Tuning a minibinder against an Empedobacter sorting domain protein

A phenylalanine in one of the target's loops stands out at this site, lying against the binder's third helix beside a hydrophobic stretch of beta strands. The target is a T9SS type B sorting domain-containing protein from Empedobacter, and the binder is a helical design of 94 residues. All structures and binding outcomes here are computed predictions, not measurements.

Target sequence: MSKFLTAYPNAVIEIYDRFEKNVKTITQADQFIWDGRIRGKSVPTDNYWYVIKLNDEQTKSGSILIKIR

Starting binder: SELDELKEELKYMIKVAIKKFGGDEEIKKEFEKLAKEVEEVDDIASFIQLVLTFLLMGRVYIKNENYDDLEDAEAFMKVFEELLDKVEEFLKKQ

Computed backbone of the complex, before any changes:
């Protein structure tokens, strides 16, 4: 079964912290999987900004609470 | 429509997630916000972006380091992959 969006080969998810710093970019090579950790450490619990780019023209952004249990 | 059927599937998956995580009100509210957005969309590209948002939420809220969390992560990924397959089939008909 395909795990990738073939119509959107360059789709990515970008995660930004409250200071607008990009803390993670999640790609099709990652199978769009991210567990909220950077170099084995959970990111601080906070509201983050996400940007989902299917391509250069189709972008959705919003906030997400990241709270690692 | 096929999109409406996909939206119902994602809303169902979100309801399951709310049952699993709904003891945490903050996480429950995140899923409820997402379910509202799913109801409002009317195009496949916007819907796909909400599917990816759901994946992000599920994976950051599910721990992978104990037996019960590992099973939950595997079950979540199986259902998500099935939804992605249906999305791919829809896109190929466009």
């Amino acid at each position: 079964m395909s795990k990738f969006l073939t119509a959107y080969p360059n789709a990515v998810i970008e995660i930004y912290d409250r200071f607008e710093k990009n803390v993670k970019t999640i790609t099709q090579a990652d199978q769009f999987i991210w567990d909220g950790r950077i170099r084995g450490k959970s990111v601080p619990t906070d509201n983050y900004w996400y940007v989902i780019k299917l391509n250069d023209e189709q972008t959705k952004s919003g906030s997400i609470l990241i709270k690692i249990r | 429509s096929e999109l409406d059927e996909l939206k119902e599937e994602l809303k169902y998956m979100i309801k399951v997630a709310i049952k699993k995580f709904g003891g945490d009100e903050e996480i429950k509210k995140e899923f409820e916000k997402l379910a509202k957005e799913v109801e409002e969309v009317d195009d496949i590209a916007s819907f796909i972006q909400l599917v990816l948002t759901f994946l992000l939420m599920g994976r950051v809220y599910i721990k992978n380091e104990n037996y019960d969390d590992l099973e939950d992560a595997e079950a979540f990924m199986k259902v998500f992959e099935e939804l992605l397959d249906k999305v791919e089939e829809f896109l190929k008909k466009q």

That phenylalanine is target Phe32. Binder helix 3 covers it and the strands, helix 2 pairs acidic side chains with target Lys60 and Lys67, and helix 4 reaches the target's N-terminal loop. Each mutant is compared with the reference, meaning the best design so far, and every substitution is in the binder.

The first mutant combines Asp24Trp, Ile48Phe and Met57Val. Loop residue Asp24 forms a salt bridge with target Lys67, while on helix 3, Ile48 touches target Leu5, Tyr8 and Leu54, and Met57 touches target Ile64. This binder is predicted to underperform the reference by a wide margin. Trp24 rests against target Lys67 and Arg69 without a charge pair, Phe48 keeps the same neighbours, and Val57 hardly reaches Ile64. The lost salt bridge and thinner packing are both plausible causes.

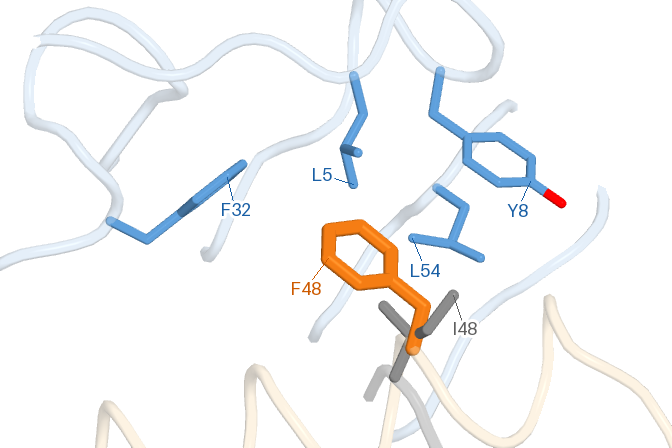
Ile48Phe beside target Leu5, Tyr8, Phe32 and Leu54, with the old side chain gray, the new one orange and target residues blue. Each close-up shows one of several predicted models, with close polar atoms joined by dashes; some don't hold up in repeat predictions, and the text doesn't count them.

Next come Glu30Asp, Leu52Phe and Leu84Gln. Glu30 on helix 2 lies against target Leu65 and hydrogen-bonds to its backbone, Leu52 on helix 3 contacts target Phe32 and Ile52, and Leu84 on helix 4 grazes target Leu5. Predicted affinity declines. Asp30 keeps only the hydrogen bond, Phe52 adds target Phe4, Leu5 and Leu54, and Gln84 meets Phe4. Touching more residues evidently does not guarantee a better fit.

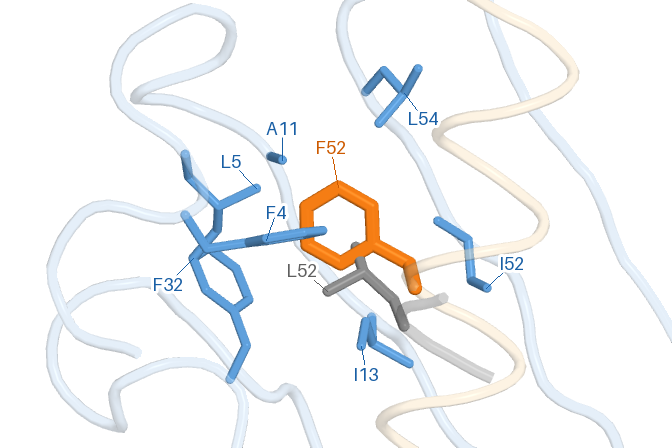
Leu52Phe among target Phe4, Leu5, Phe32, Ile52 and Leu54.

Lys33Ser, Leu56Trp and Glu88Leu fall on helices 2, 3 and 4. Lys33 hydrogen-bonds to the backbone of target Ser63, Leu56 nestles among target Ile15, Tyr50 and Ile64, and Glu88 hydrogen-bonds to target Thr6. The set seems highly unfavorable to modelled binding. No reliable bound arrangement emerges, so there are no new contacts to interpret. Tryptophan may be too bulky at 56, but that is a guess.

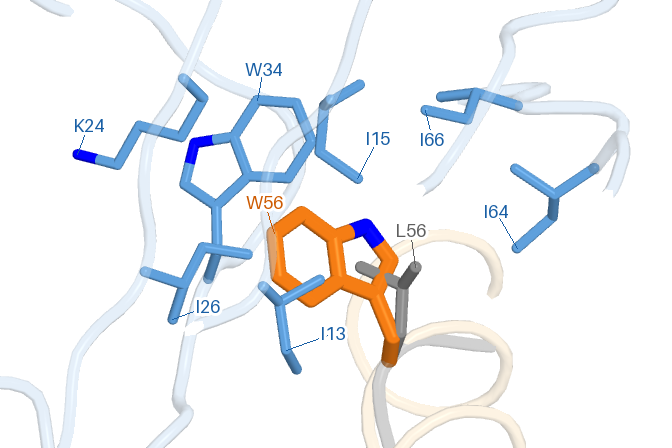
Leu56Trp, laid onto the earlier design's pose, near target Ile15, Trp34, Ile64 and Ile66.

Another mutant carries Phe21Gln, Ala45Lys and Met77Leu. Phe21 on helix 1 leans on target Arg69, Ala45 on helix 3 skims target Tyr8, Leu54 and Gln58, and Met77 on helix 4 contacts target Ile33. The predicted outcome is a loss of affinity. Lys45 reaches Gln58, but Gln21 only brushes Arg69 and Leu77 has no lasting partner. Those losses may outweigh the new contact.

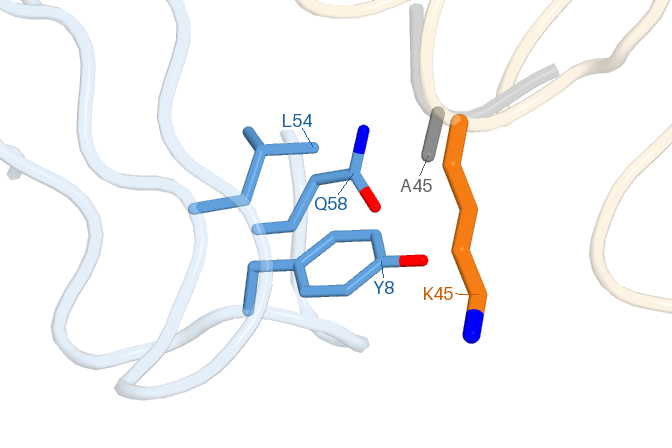
Ala45Lys with target Tyr8, Leu54 and Gln58.

Leu84Trp alone replaces the helix 4 leucine that just reaches target Leu5. In short, the prediction is better binding, and this mutant becomes the reference. Trp84 lies against target Met1, Leu5 and Phe32. The broad indole probably fills space between the N-terminal loop and Phe32 that leucine cannot span.

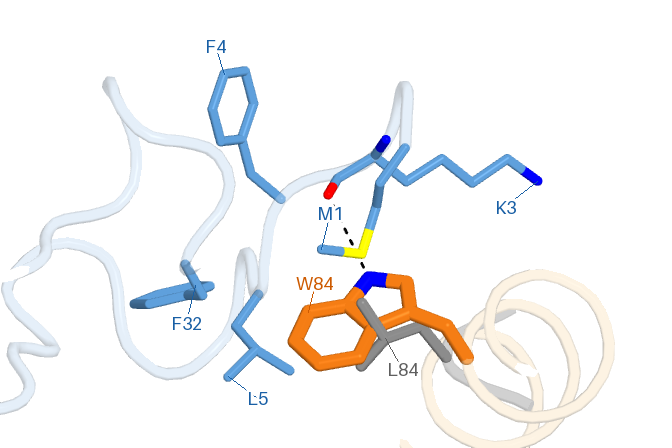
Leu84Trp with target Met1, Lys3, Phe4, Leu5 and Phe32.

Asp24Lys reverses the charge of the loop residue paired with target Lys67. The modelled association is weaker than in the reference. The salt bridge disappears and Lys24 sits close to target Arg69, suggesting that this basic edge of the target prefers an acidic partner.

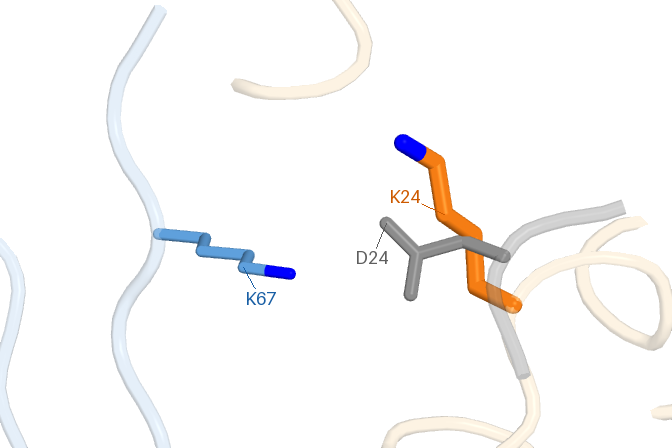
Asp24Lys next to target Lys67.

Val60Ala, Glu88Ala and Leu91Asn come together. Val60 on helix 3 contacts target Trp34 and Ile66. On helix 4, Glu88 now touches target Leu5 and bonds to its backbone, while Leu91 brushes target Leu5 and Ala7. This binder is predicted to fall far short of the reference. Ala60 scarcely reaches Trp34, Ala88 meets target Lys3, and Asn91 stays peripheral. Lost hydrophobic cover at 60 and the missing hydrogen bond could both contribute.

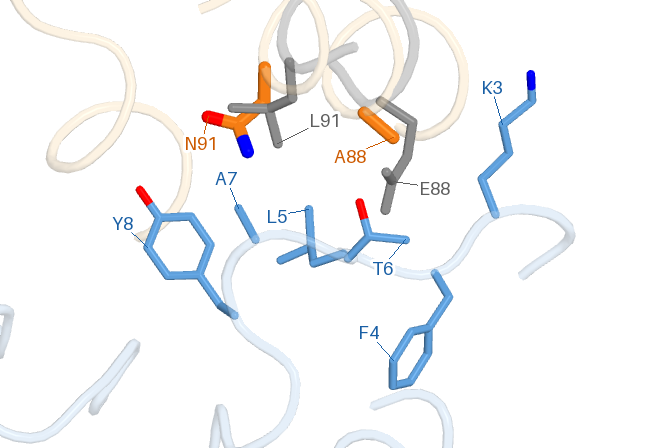
Glu88Ala and Leu91Asn along target residues Lys3 to Tyr8.

Glu88Leu by itself replaces the glutamate bonded to the backbone of target Leu5. Computed affinity drops. Leu88 only skims target Ser2, Lys3 and Phe4. Its side chain cannot hydrogen-bond, which likely makes it a poor match for this stretch of loop backbone.

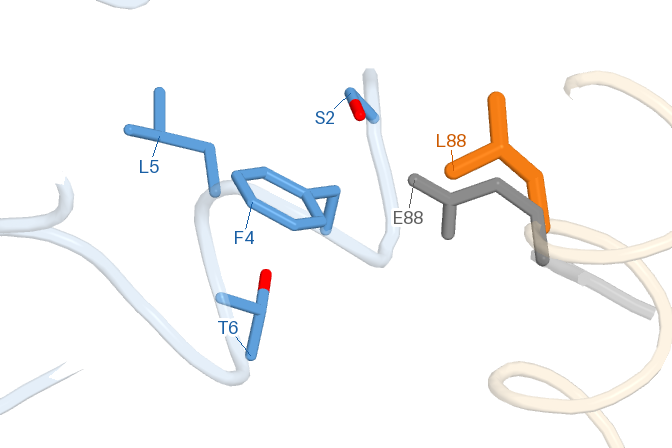
Glu88Leu near target Ser2, Phe4, Leu5 and Thr6.

Glu30Gln swaps acid for amide where helix 2 meets target Leu65 and its backbone. It appears favorable to predicted binding and is carried forward with Trp84. Gln30 keeps both interactions and adds target Ile64, while binder Leu56 regains contact with target Tyr50. A neutral side chain of the same length may sit more comfortably against these hydrophobic residues.

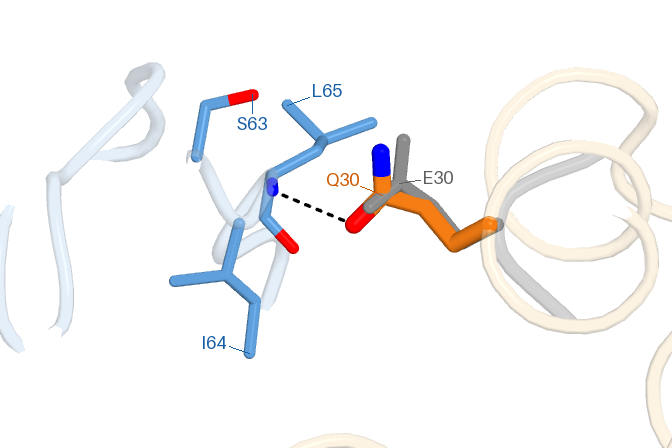
Glu30Gln against target Ser63, Ile64 and Leu65.

Now consider Asp24Glu, Asn64Lys and Glu88Trp. Asp24 pairs with target Lys67, Asn64 on helix 3 grazes target Asp35 and Arg37, and Glu88 in this reference hydrogen-bonds to target Thr6. The predicted result is a large loss of affinity. Glu24 loses the salt bridge despite keeping its charge, Lys64 finds no stable partner, and Trp88 touches target Lys3 and Thr6 without hydrogen bonds. Side-chain length may matter at 24, though the three effects cannot be separated.

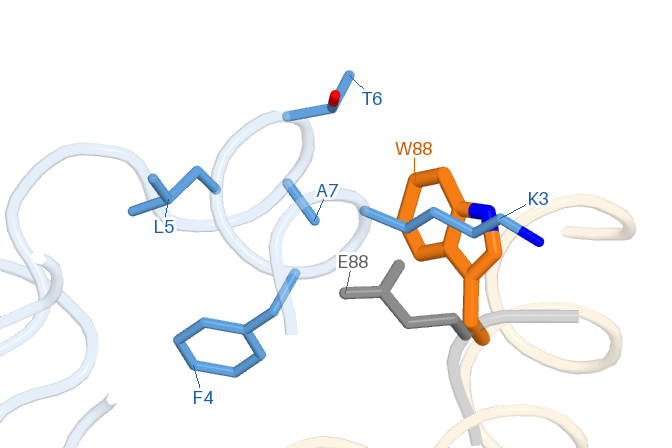
Glu88Trp along target residues Lys3 to Ala7.

The next combination is Ile48Leu, Glu65Val and Glu88Asn. Ile48 currently contacts target Leu54, Glu65 on helix 3 forms a salt bridge with target Arg37, and Glu88 bonds to target Thr6. Put briefly, better binding is expected, and all three enter the reference. Leu48 touches target Leu5, Tyr8 and Leu54, Val65 makes a backbone hydrogen bond with target Arg69, and Asn88 rests on target Lys3, whose backbone now bonds to binder Trp84. Better seating of the N-terminal loop may offset the lost polar contacts, but no single substitution can take the credit.

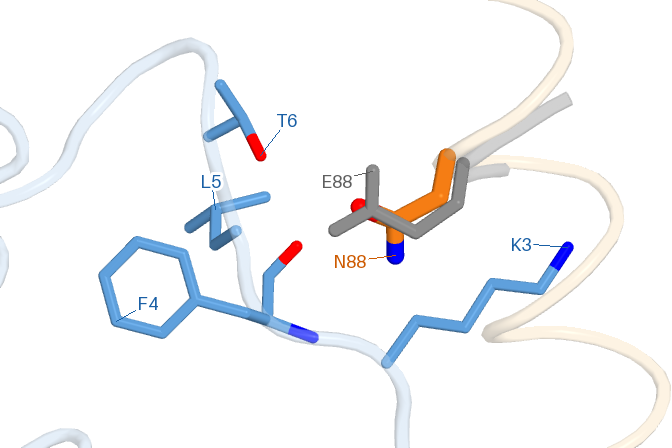
Glu88Asn with target Lys3, Phe4, Leu5 and Thr6.

Gln49Phe, Glu81Gln and Trp84Ile follow. Gln49 on helix 3 bonds to the backbone of target Gln58 and touches target Ile52, Leu54 and Lys60. On helix 4, Glu81 contacts target Met1, and Trp84 spans target Ser2, Lys3, Leu5 and Phe32. The computed association is much weaker. Phe49 spreads along the strands without the hydrogen bond, the salt bridge from binder Glu37 to target Lys60 disappears, and Gln81 and Ile84 both shift to target Phe4. Either patch could account for the damage.

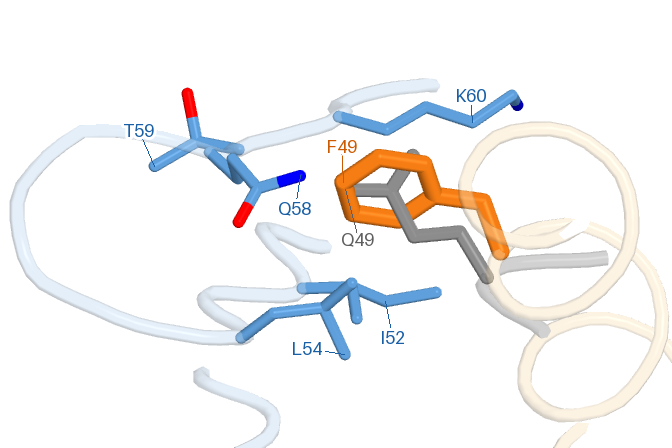
Gln49Phe among target Ile52, Leu54, Gln58, Thr59 and Lys60.

Trp84Ile alone exchanges the ring lying between target Phe32 and the N-terminal loop for a branched aliphatic chain. This binder is predicted to perform far below the reference. Ile84 touches target Met1 and Phe4, giving up Leu5, Phe32 and the bond to the Lys3 backbone. With leucine also trailing tryptophan, hydrophobicity alone seems insufficient here, and the indole's reach and NH donor probably matter.

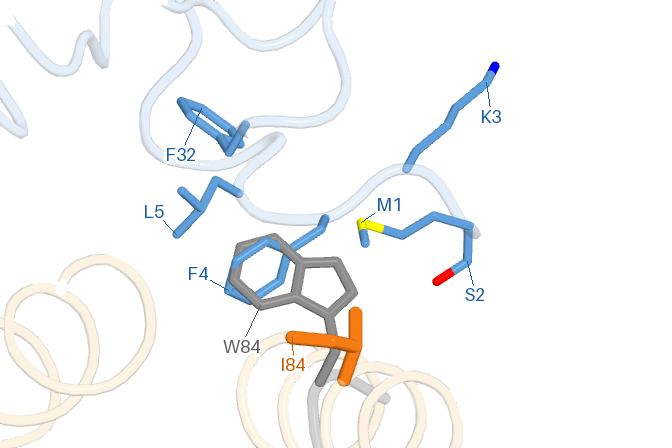
Trp84Ile with target Met1 to Leu5 and Phe32.

Asp85Lys flips the charge of a helix 4 residue touching target Lys3. Predicted affinity shows no real departure from the reference, which stays in place. Lys85 makes no consistent contact, and binder Glu89 loses its salt bridge with Lys3, while binder Phe80 and Trp84 pick up target Met1. The loop may simply rearrange to compensate.

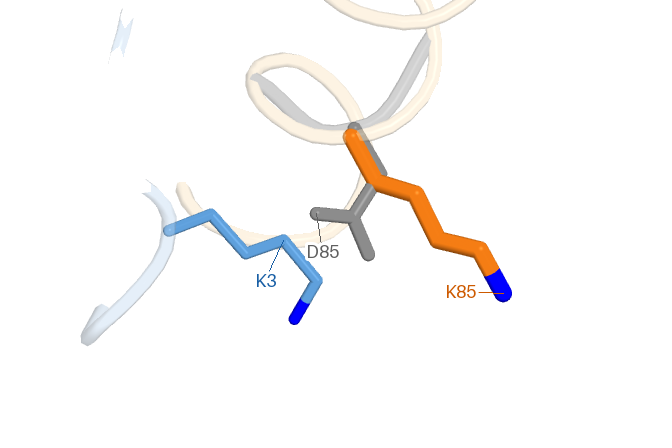
Asp85Lys beside target Lys3.

Met77Arg changes the helix 4 methionine resting on target Ile33. In the prediction, it looks strongly unfavorable to binding. Arg77 holds no steady contact with the target, and a charged group presumably suits the isoleucine surface poorly. Leucine also lost this contact earlier, so methionine's flexible reach may count too.

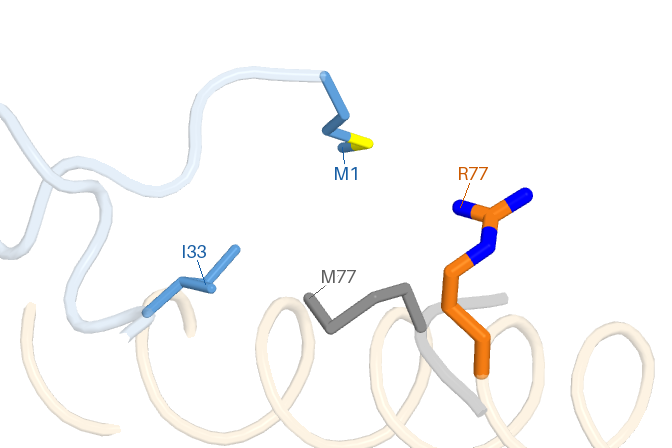
Met77Arg near target Met1 and Ile33.

Arg59His alters a helix 3 residue that also lies on target Ile33. The expected outcome is a loss of affinity. His59 still touches Ile33, but binder Met77 no longer does. Arginine's long aliphatic stem may help organize this patch, although the contacts leave the cause uncertain.

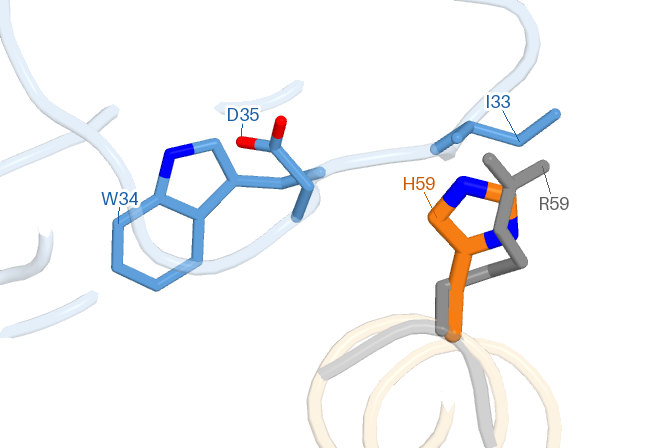
Arg59His with target Ile33, Trp34 and Asp35.

The best design overall carries Glu30Gln, Ile48Leu, Glu65Val, Leu84Trp and Glu88Asn. It is predicted to bind far better than the starting binder, with a confidently modelled interface.

Final binder: SELDELKEELKYMIKVAIKKFGGDEEIKKQFEKLAKEVEEVDDIASFLQLVLTFLLMGRVYIKNVNYDDLEDAEAFMKVFEELWDKVNEFLKKQ

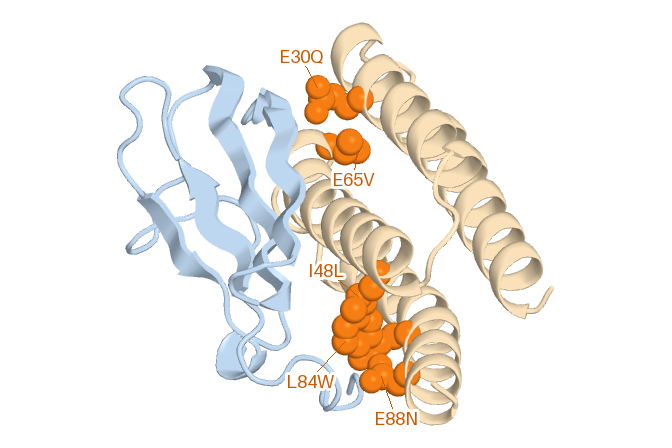
The whole final complex, with the target pale blue, the binder pale orange and side chains that differ from the start as orange spheres.

For this target, the predictions favor an aliphatic face on binder helix 3, with leucines at 48, 52, 55 and 56 and valine at 60 covering the strands and target Phe32 and Trp34. The clearest individual preferences in the binder are tryptophan at 84 against the N-terminal loop, glutamine at 30 beside target Leu65, aspartate at 24 facing target Lys67, and methionine at 77 and arginine at 59 over target Ile33. Binder Leu48, Gln49, Val65 and Asn88 have support only from combined substitutions, and position 85 tolerates a charge reversal.

The predictions disfavor positive charge at 24 or 77, a smaller aliphatic residue at 84, histidine at 59 and leucine at 88. Every mutant that adds phenylalanine or tryptophan to helix 3 also fares worse, though always alongside other changes, so added aromatic bulk has support only at position 84.